# Fitting a minibinder to DarP

A leucine on DarP, a ribosome maturation protein from Methylococcus, offers a nonpolar surface to several binder side chains at once. Around it lie helices rich in arginine, and a 67-residue minibinder is modelled across them. All structures and binding effects described here are computed, and none has been measured.

Target sequence: MQDEFDDLDAAAEEEGSGRRRNHAKMKRASAELLELGRELVLLPQEGLDRLALPEPVAEAVRLGRRIDAHGALKRQIKYIGKLLRQIDAGPIRDALDAMRNHGAAAARRQHRIERWRNRLIAEGDEAVDALMEEFPSADRQLLRKLVRGAREERARAKPPRHARQLFQEIRRLLAEVEECSE

Starting binder: EILEILLSMDAEEIDDDILMGFFLMAIDELKKSGKKESEKEIKKAAKSIWKMFKEAVEEMAEEEEEE

Predicted structure:
Amino acid sequence: MQDEFDDLDAAAEEEGSGRRRNHAKMKRASAELLELGRELVLLPQEGLDRLALPEPVAEAVRLGRRIDAHGALKRQIKYIGKLLRQIDAGPIRDALDAMRNHGAAAARRQHRIERWRNRLIAEGDEAVDALMEEFPSADRQLLRKLVRGAREERARAKPPRHARQLFQEIRRLLAEVEECSE
Amino acid sequence: EILEILLSMDAEEIDDDILMGFFLMAIDELKKSGKKESEKEIKKAAKSIWKMFKEAVEEMAEEEEEE
Repeated sequence: MQDEFDDLDAAAEEEGSGRRRNHAKMKRASAELLELGRELVLLPQEGLDRLALPEPVAEAVRLGRRIDAHGALKRQIKYIGKLLRQIDAGPIRDALDAMRNHGAAAARRQHRIERWRNRLIAEGDEAVDALMEEFPSADRQLLRKLVRGAREERARAKPPRHARQLFQEIRRLLAEVEECSE
Repeated sequence: EILEILLSMDAEEIDDDILMGFFLMAIDELKKSGKKESEKEIKKAAKSIWKMFKEAVEEMAEEEEEE
């Protein structure tokens, strides 16, 4: 009797768990579309112009951008989410993610330039050799001159003219590799 | 940190795609770092961030054209 009762309870829990899991999945999908609608309202007009939104969505977003009252804005965002459920929102999400990826790639490139510059100033000729292995077209004598100048500027607390030129030279080298890769 | 990255670039490197990407990254950080704010407050912050980015780019372009 306990085993039958335990088995029935376990089966009921599994069914209830399955229904709750399906309900939670649908709630997450709706929450994601609500968040997408919110992101659209936050965009500047320049960003909205790039997204080729279906006209009903575009009109709703334009209205939401004009709303200053919290309650009305919240309701408008919910309405935009409803409109997004009626279409394939994938292309819109993909476009926003592409913009994010473009920004992230630019950030990584700037960080890479900074790491090379810092390494060159810290390590001198060893880092110049390493840079030349990755960028064979680089001008060794120019790099050594710029590194020496940057070290002198730092030691004497002078304006970092050579460090800036070193940054520019590294950026030029990175741009050449990207150009050849395309 | 995103503003610092933007300021480290040349004005001619910054196209609309990069600027929009930085804006979206900044909005993502805004949503992570604050306690939950009203929709009105988040929208106001987003407008301020965009204005700040545009002003920074305009200043960078002016400096490039000066001697």

Each variant is built on the baseline, the best design so far, and compared with it. Target residues are labelled as such, and all others belong to the binder. Every variant combines several substitutions, so explanations for an outcome are inferences.

## Helix 2 and its neighbours

The first variant is M20Y/G21Y/M25A/I42W. M20 rests against target P44, G47 and M99, while G21 just grazes target M99, R100 and G103. M25 covers target G103 and A104, and I42 meets that leucine, target L42.

On the matter of these substitutions, predicted binding suffers badly, and no reliable complex emerges. Three bulky aromatic side chains may crowd a close fit, particularly where glycine leaves little room.

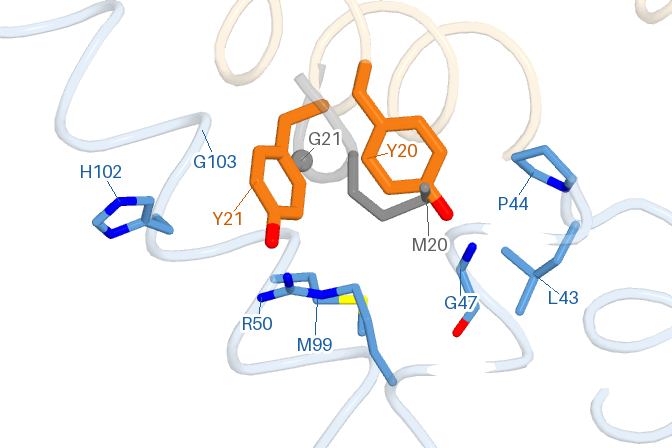
M20Y/G21Y overlaid on the baseline pose near target P44, G47, M99 and G103, with old side chains gray, new ones orange and target residues blue. These views use one predicted model apiece and draw its polar contacts as dashes; the text goes by what most predictions agree on, which may be fewer bonds.

Next comes D15A/D17H/E39I/W50Y. D15 brushes target H102, which D17 also touches while forming a salt bridge with target R50. E39 pairs with target R38 and lies along target H70, L73, K74 and I77. W50 leans on target P44 and E46.

All told, this variant is predicted to bind far more weakly, with no dependable placement. It removes three acids, two of them paired with arginines, so lost charge complementarity is a plausible cause.

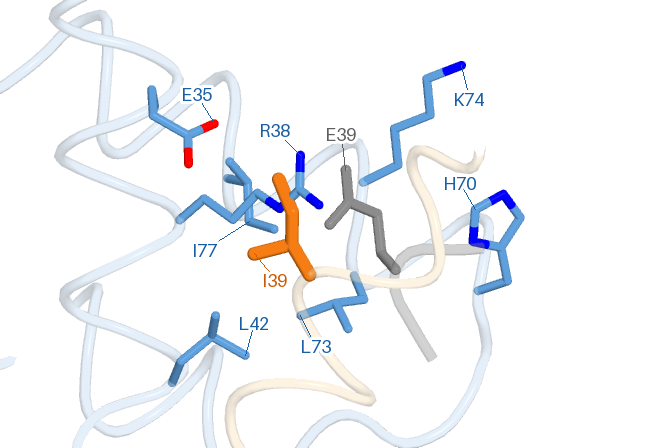
E39I overlaid on the baseline pose beside target R38, H70, L73, K74 and I77.

D17R/L24D/K43M changes the partner of target R50 along with two other residues. L24 nestles against target L96, M99 and R100. K43 runs past target L42, R65 and L73 and hydrogen-bonds to the backbone of target G64, R65 and I67.

The predicted affinity shows a steep decline from the baseline, and the binder's position is unresolved. Each change is chemically suspect: arginine would face arginine, aspartate would enter a largely nonpolar patch, and methionine cannot donate lysine's hydrogen bonds.

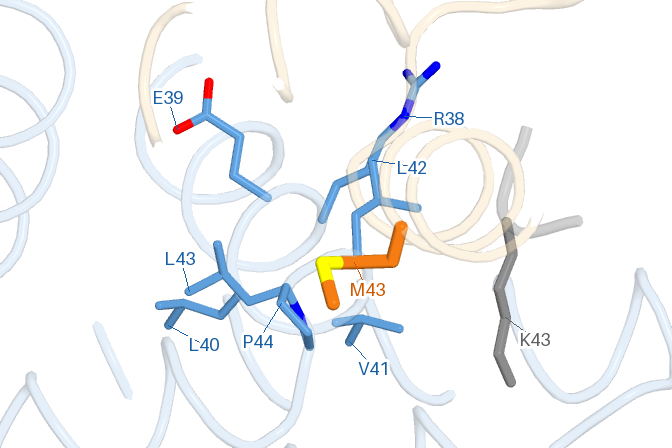
K43M overlaid on the baseline pose near target V41, L42 and L43.

In D10T/F23L/K31S/K47E, D10 gives up a salt bridge with target R171, and K31 its bridges with target E35 and E39. F23 lies over target L43 and P44, and K47 only skims target R65.

With these changes, modelled binding suffers greatly and no convincing arrangement appears. Losing charge pairs at separate parts of the site may be responsible.

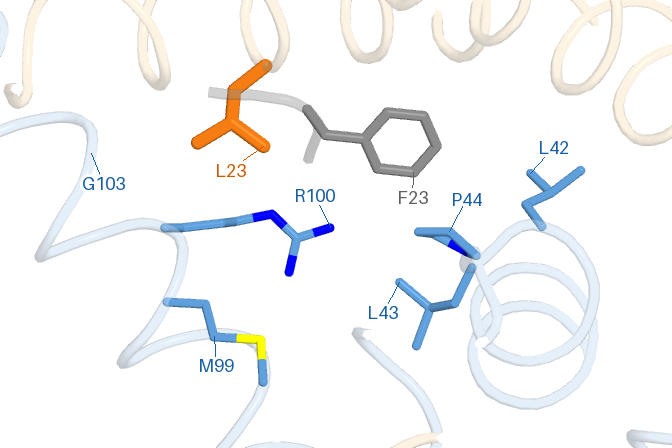
F23L overlaid on the baseline pose beside target L42, L43 and P44.

## Helix 1 and the charged contacts

I5T/M20L/E39D starts in helix 1, where I5 touches target A107, Q110 and H111. It also alters M20, against target P44, G47 and M99, and shortens E39, the partner of target R38.

Overall, the variant is expected to bind about as well as the baseline, and it is not kept. T5 hydrogen-bonds to target H111, and L20 keeps methionine's neighbours. D39 leaves target H70 and K74 but still pairs with target R38, and K31 loses its bridge to target E39. Largely preserving each residue's role probably explains the tolerance.

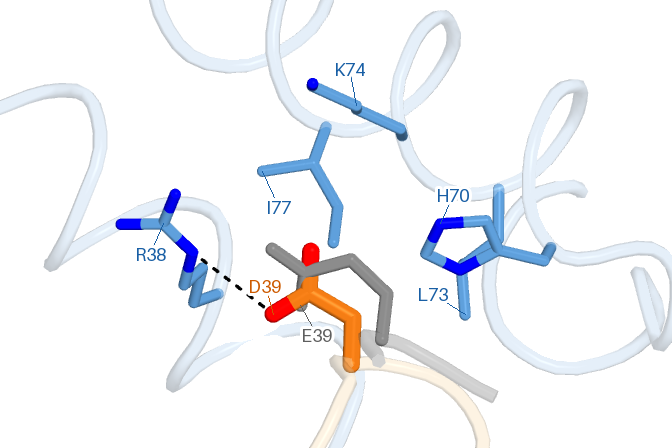
E39D among target R38, H70, L73, K74 and I77.

S8V/D17K/D28N/I42E alters S8, which hydrogen-bonds to target Q110, and I42, on target L42. D17 and D28 pair with target R50 and R100 respectively, although D28 also sits near the like charge of target E39.

Predicted affinity falls far below the baseline, without a trustworthy pose. Any relief from neutralizing D28 is probably outweighed by losing both arginine pairs and setting a charge against leucine.

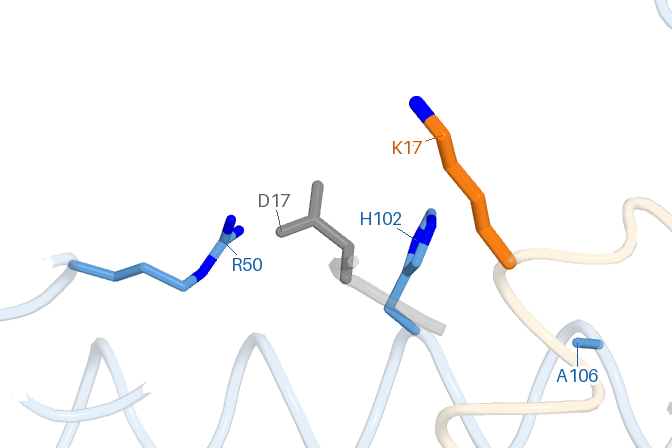
D17K overlaid on the baseline pose near target R50, H102 and A106.

I5H/G21N/K31R/A46V keeps the positive charge of K31, opposite target E35 and E39. It replaces I5, beside target A107, Q110 and H111, and enlarges two small residues: G21, near target G103, and A46, on target L42.

Here, computed binding suffers severely, and the complex cannot be modelled with confidence. Crowding at 21 or 46 is possible, and this is the second poor result with a larger residue at 21.

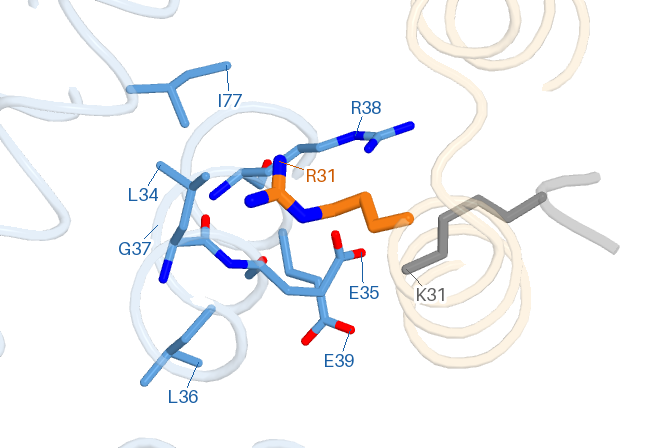
K31R overlaid on the baseline pose near target E35, R38 and E39.

D10P/I18T/F22A/E39D again changes the partners of target R171 and R38, D10 and E39. It also shrinks I18, which touches target H102 and A106, and F22, which covers target G103 and A106.

Taken together, these substitutions give much weaker predicted binding. P10 trades its salt bridge for contact with target F167, while T18 and A22 hardly reach the target. D39 behaves as it did when tolerated earlier, which points toward the lost nonpolar cover or the lost charge at 10.

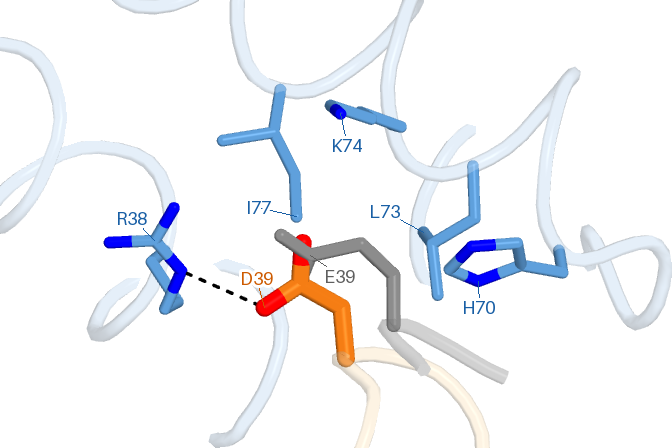
E39D with target R38, L73 and I77 nearby.

## The loops and the nonpolar patches

E13D/L24I/K40L/K47Q shortens E13, a partner of target R171, and reshapes L24, against target L96, M99 and R100. It also replaces K40, beside target D68 and H70, and K47, at the edge of target R65.

The predicted affinity is an improvement, and all four substitutions enter the baseline. D13 keeps its salt bridge, and I24 exchanges target L96 for target L43. L40 spreads over target D68, A69, H70 and L73, while Q47 hydrogen-bonds to the backbone of target R65. Elsewhere, S8 gains a hydrogen bond to target E114, and D28 is no longer close to target E39. Broader packing and less positive charge near arginine may both help, though no single change can be credited.

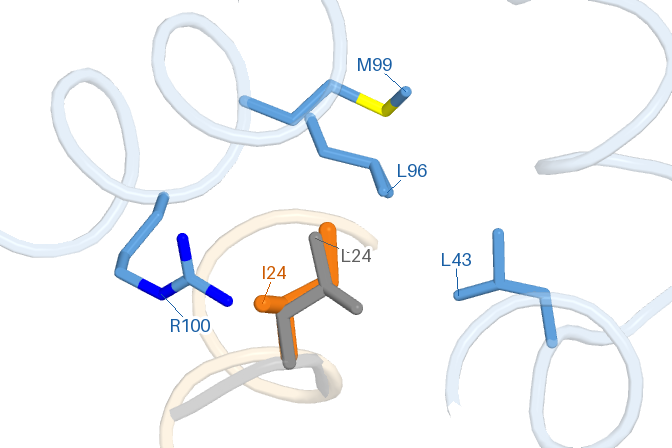
L24I amid target L43, L96, M99 and R100.

S8R/D13E/F22G restores glutamate opposite target R171. It also replaces S8, now bonded to target Q110 and E114, and F22, which spans target G103, A106 and A107.

As for this combination, predicted binding suffers heavily. R8 forms a salt bridge with target E114 but loses the bonds to target Q110, and E13 still pairs with target R171. G22 scarcely meets the target. As with alanine, a small residue at 22 leaves the surface uncovered, and glycine may also loosen the binder's helix.

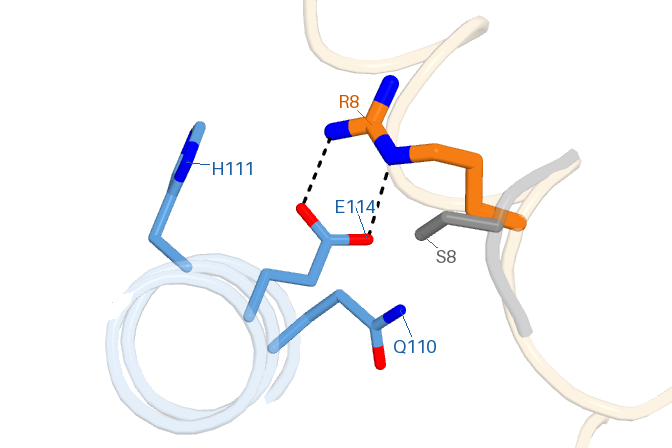
S8R beside target Q110, H111 and E114.

E1S/M20L/D28E changes E1, which has no lasting target contact, and M20, now against target P44, E46 and G47. It also lengthens D28, the partner of target R100.

All told, the variant is predicted to bind more strongly, and it becomes the baseline with all three changes. S1 stays clear of the target, and L20 touches target P44, G47 and R50. E28 both pairs with target R100 and lies against it. D16 gains a salt bridge to target R50, and F23 reaches target L42, although K31 and I27 lose contacts. Closer engagement of the arginines is a likely reason. M20L also appeared in a neutral variant, so its own contribution is uncertain.

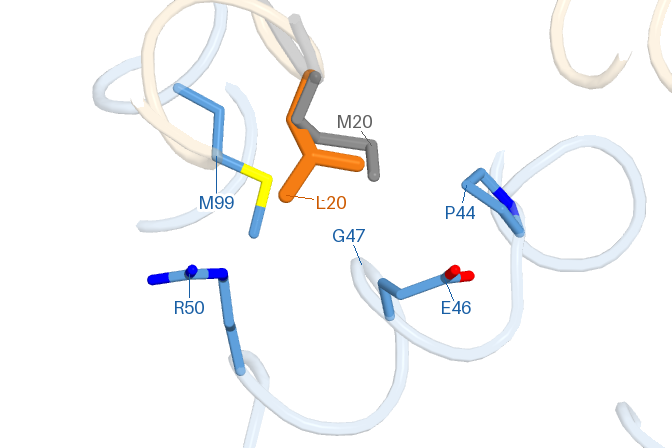
M20L near target P44, E46, G47, R50 and M99.

## The arginine pairs and helix 3

L7K/D17Y/E39D changes L7, which makes no steady contact with the target. D17 still meets target R50 and H102, and E39 now meets target R38 and I77.

Expected affinity drops sharply from the baseline, with no settled pose. Since E39D has been tolerated, losing the acid at 17 is the leading suspect, though L7K could disturb the binder's own fold.

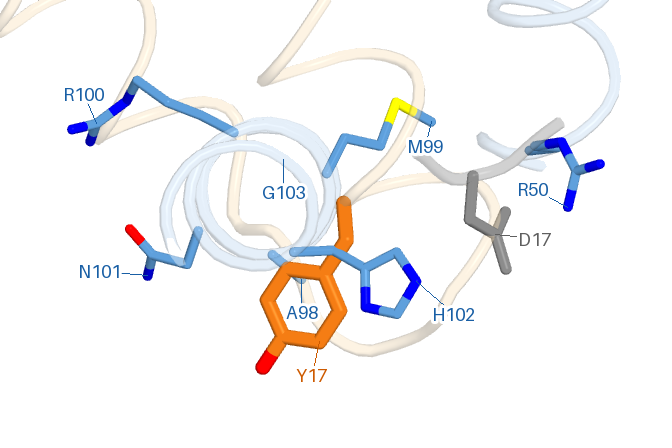
D17Y overlaid on the baseline pose near target R50 and H102.

S8K/M9Y/L40Y/Q47W brings in larger side chains throughout. S8 bonds to target Q110 and E114, and M9 rests on target Q110. L40 covers target D68, A69, H70 and L73, and Q47 bonds to the backbone of target R65.

On this set of changes, modelled binding suffers greatly, and the binder finds no reliable position. The added bulk may not fit, and the existing hydrogen bonds would be hard to retain.

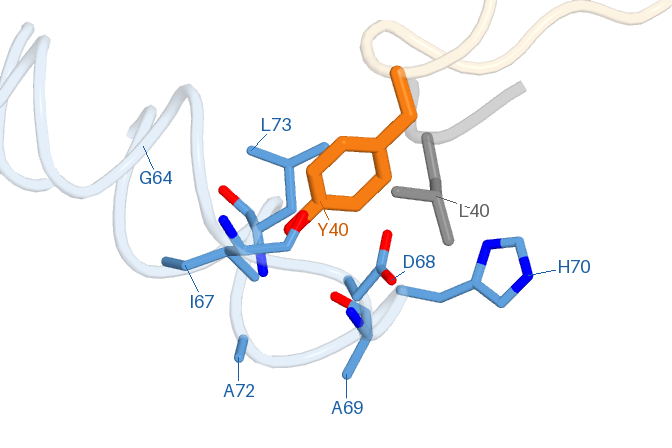
L40Y overlaid on the baseline pose among target D68, A69, H70 and L73.

D17I/I18T/E39D/K43L alters D17 and I18, both beside target H102, and E39, opposite target R38. It also replaces K43, the hydrogen-bond donor to the backbone of target G64, R65 and I67.

In sum, predicted binding is far weaker, and the docking is uncertain. Isoleucine cannot pair with target R50, and leucine cannot satisfy backbone carbonyls, so nonpolar replacements probably strip away important polar contacts.

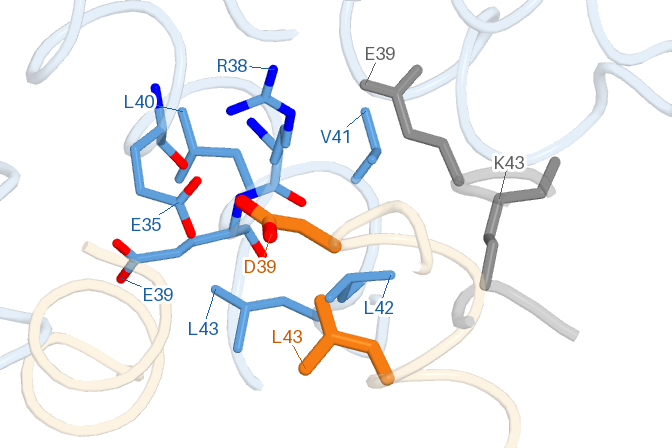
K43L/E39D overlaid on the baseline pose near target R38, V41 and L42.

D13W/E28Q/E39Q/K43E removes the acids paired with target R171, R100 and R38, respectively. It also reverses the charge of the backbone-binding K43.

The computed affinity declines steeply, and no credible complex forms. Glutamine matches glutamate's size but lacks its charge, and glutamate at 43 would be expected to repel the carbonyl oxygens that lysine binds.

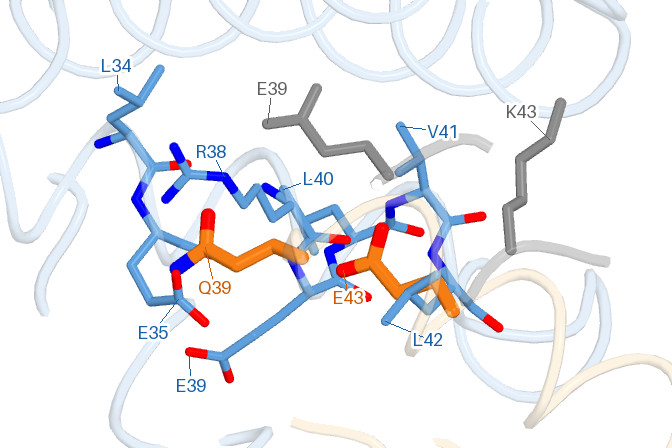
K43E/E39Q overlaid on the baseline pose near target E35, R38 and L42.

## Around target L42 and G103

F22L/F23M/E39D/I42L replaces F22, over target G103, A106 and A107, and F23, over target L42, L43 and P44. E39, paired with target R38, and I42, on target L42, change as well.

In this case, predicted binding is essentially unaffected, and the baseline stays. L22 keeps only target G103, M23 keeps only target P44, and the binder's L42 makes just glancing contact. D39 holds its salt bridge, while I27 and K31 settle against target L42. These gains may offset the losses, and sizeable nonpolar residues seem able to stand in for the rings.

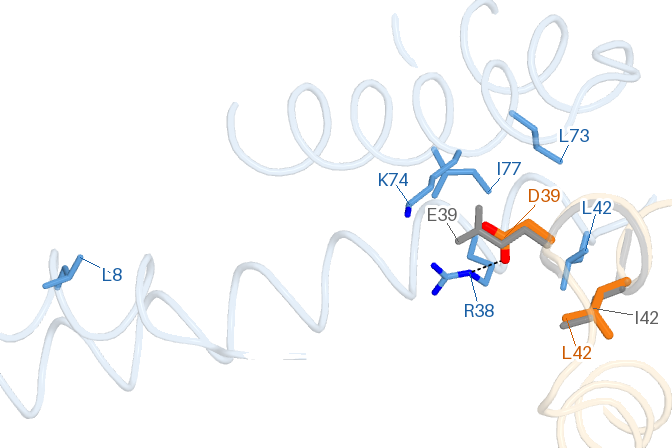
E39D/I42L near target R38, L42, L73 and I77.

I27Q/E39Q/I42L/Q47E changes I27, which grazes target L42, and I42, which rests on it. E39 pairs with target R38, and Q47 bonds to the backbone of target R65.

Altogether, the variant is expected to bind much more weakly, without a dependable pose. I42L has just been tolerated, so suspicion falls on the others, including the lost charge at 39 and an acid at 47 facing the target backbone.

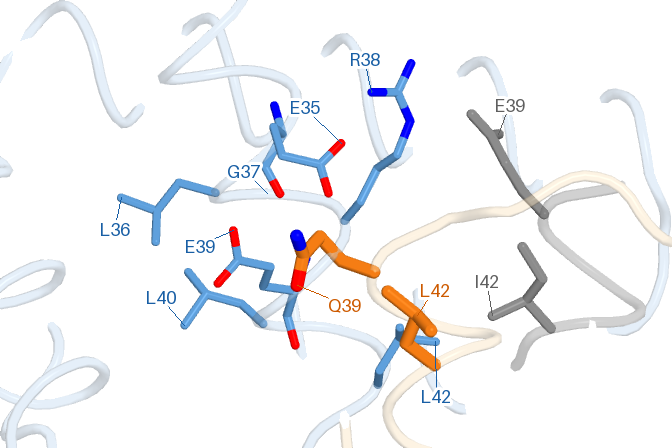
E39Q/I42L overlaid on the baseline pose near target E35, R38 and L42.

D17Y/F22L/G34N changes D17, against target R50 and H102, and F22, over target G103, A106 and A107. G34 sits in a loop with no persistent target contact.

Predicted affinity lies far below the baseline, and the placement is unreliable. F22L has been tolerated, whereas every variant replacing D17 fares poorly. That implicates D17Y, although the loop may also depend on glycine's flexibility.

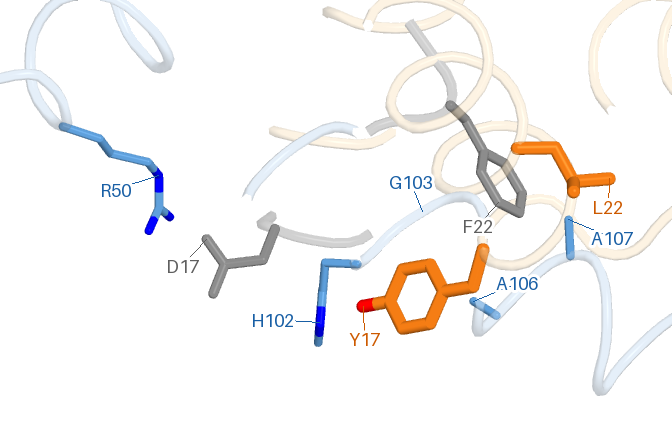
D17Y/F22L overlaid on the baseline pose near target R50, H102, G103, A106 and A107.

## The whole interface

The best design carries E1S/E13D/M20L/L24I/D28E/K40L/K47Q. Its interface is modelled with confidence, and it is predicted to bind better than the starting design.

Final binder: SILEILLSMDAEDIDDDILLGFFIMAIEELKKSGKKESELEIKKAAQSIWKMFKEAVEEMAEEEEEE

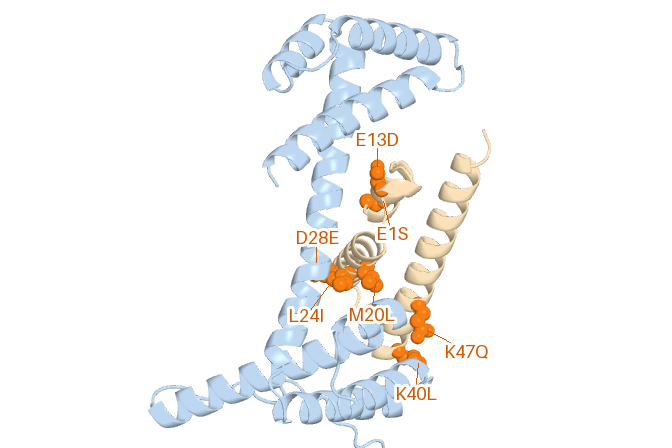
The final complex, with the target pale blue, the binder pale orange and side chains that differ from the start shown as orange spheres.

The predictions favor acids facing DarP's arginines: D10 and D13 at target R171, D16 and D17 at target R50, E28 at target R100, and glutamate or aspartate at 39 for target R38. Aspartate at 17 has the most consistent support, though it is never changed alone.

They also favor substantial nonpolar side chains at 18, 20, 22, 23, 24 and 25, covering the surfaces around target P44, M99, G103 and A106. On helix 3, they favor leucine at 40, isoleucine or leucine at 42, and lysine at 43 and glutamine at 47 to bond with the target backbone near R65. A small serine at 8 suits target Q110 and E114.

The changes to avoid, on these predictions, are neutralizing or reversing the paired acids, replacing K43, enlarging G21, shrinking F22 to alanine or glycine, and forcing aromatic bulk into positions 20, 40, 42 or 47.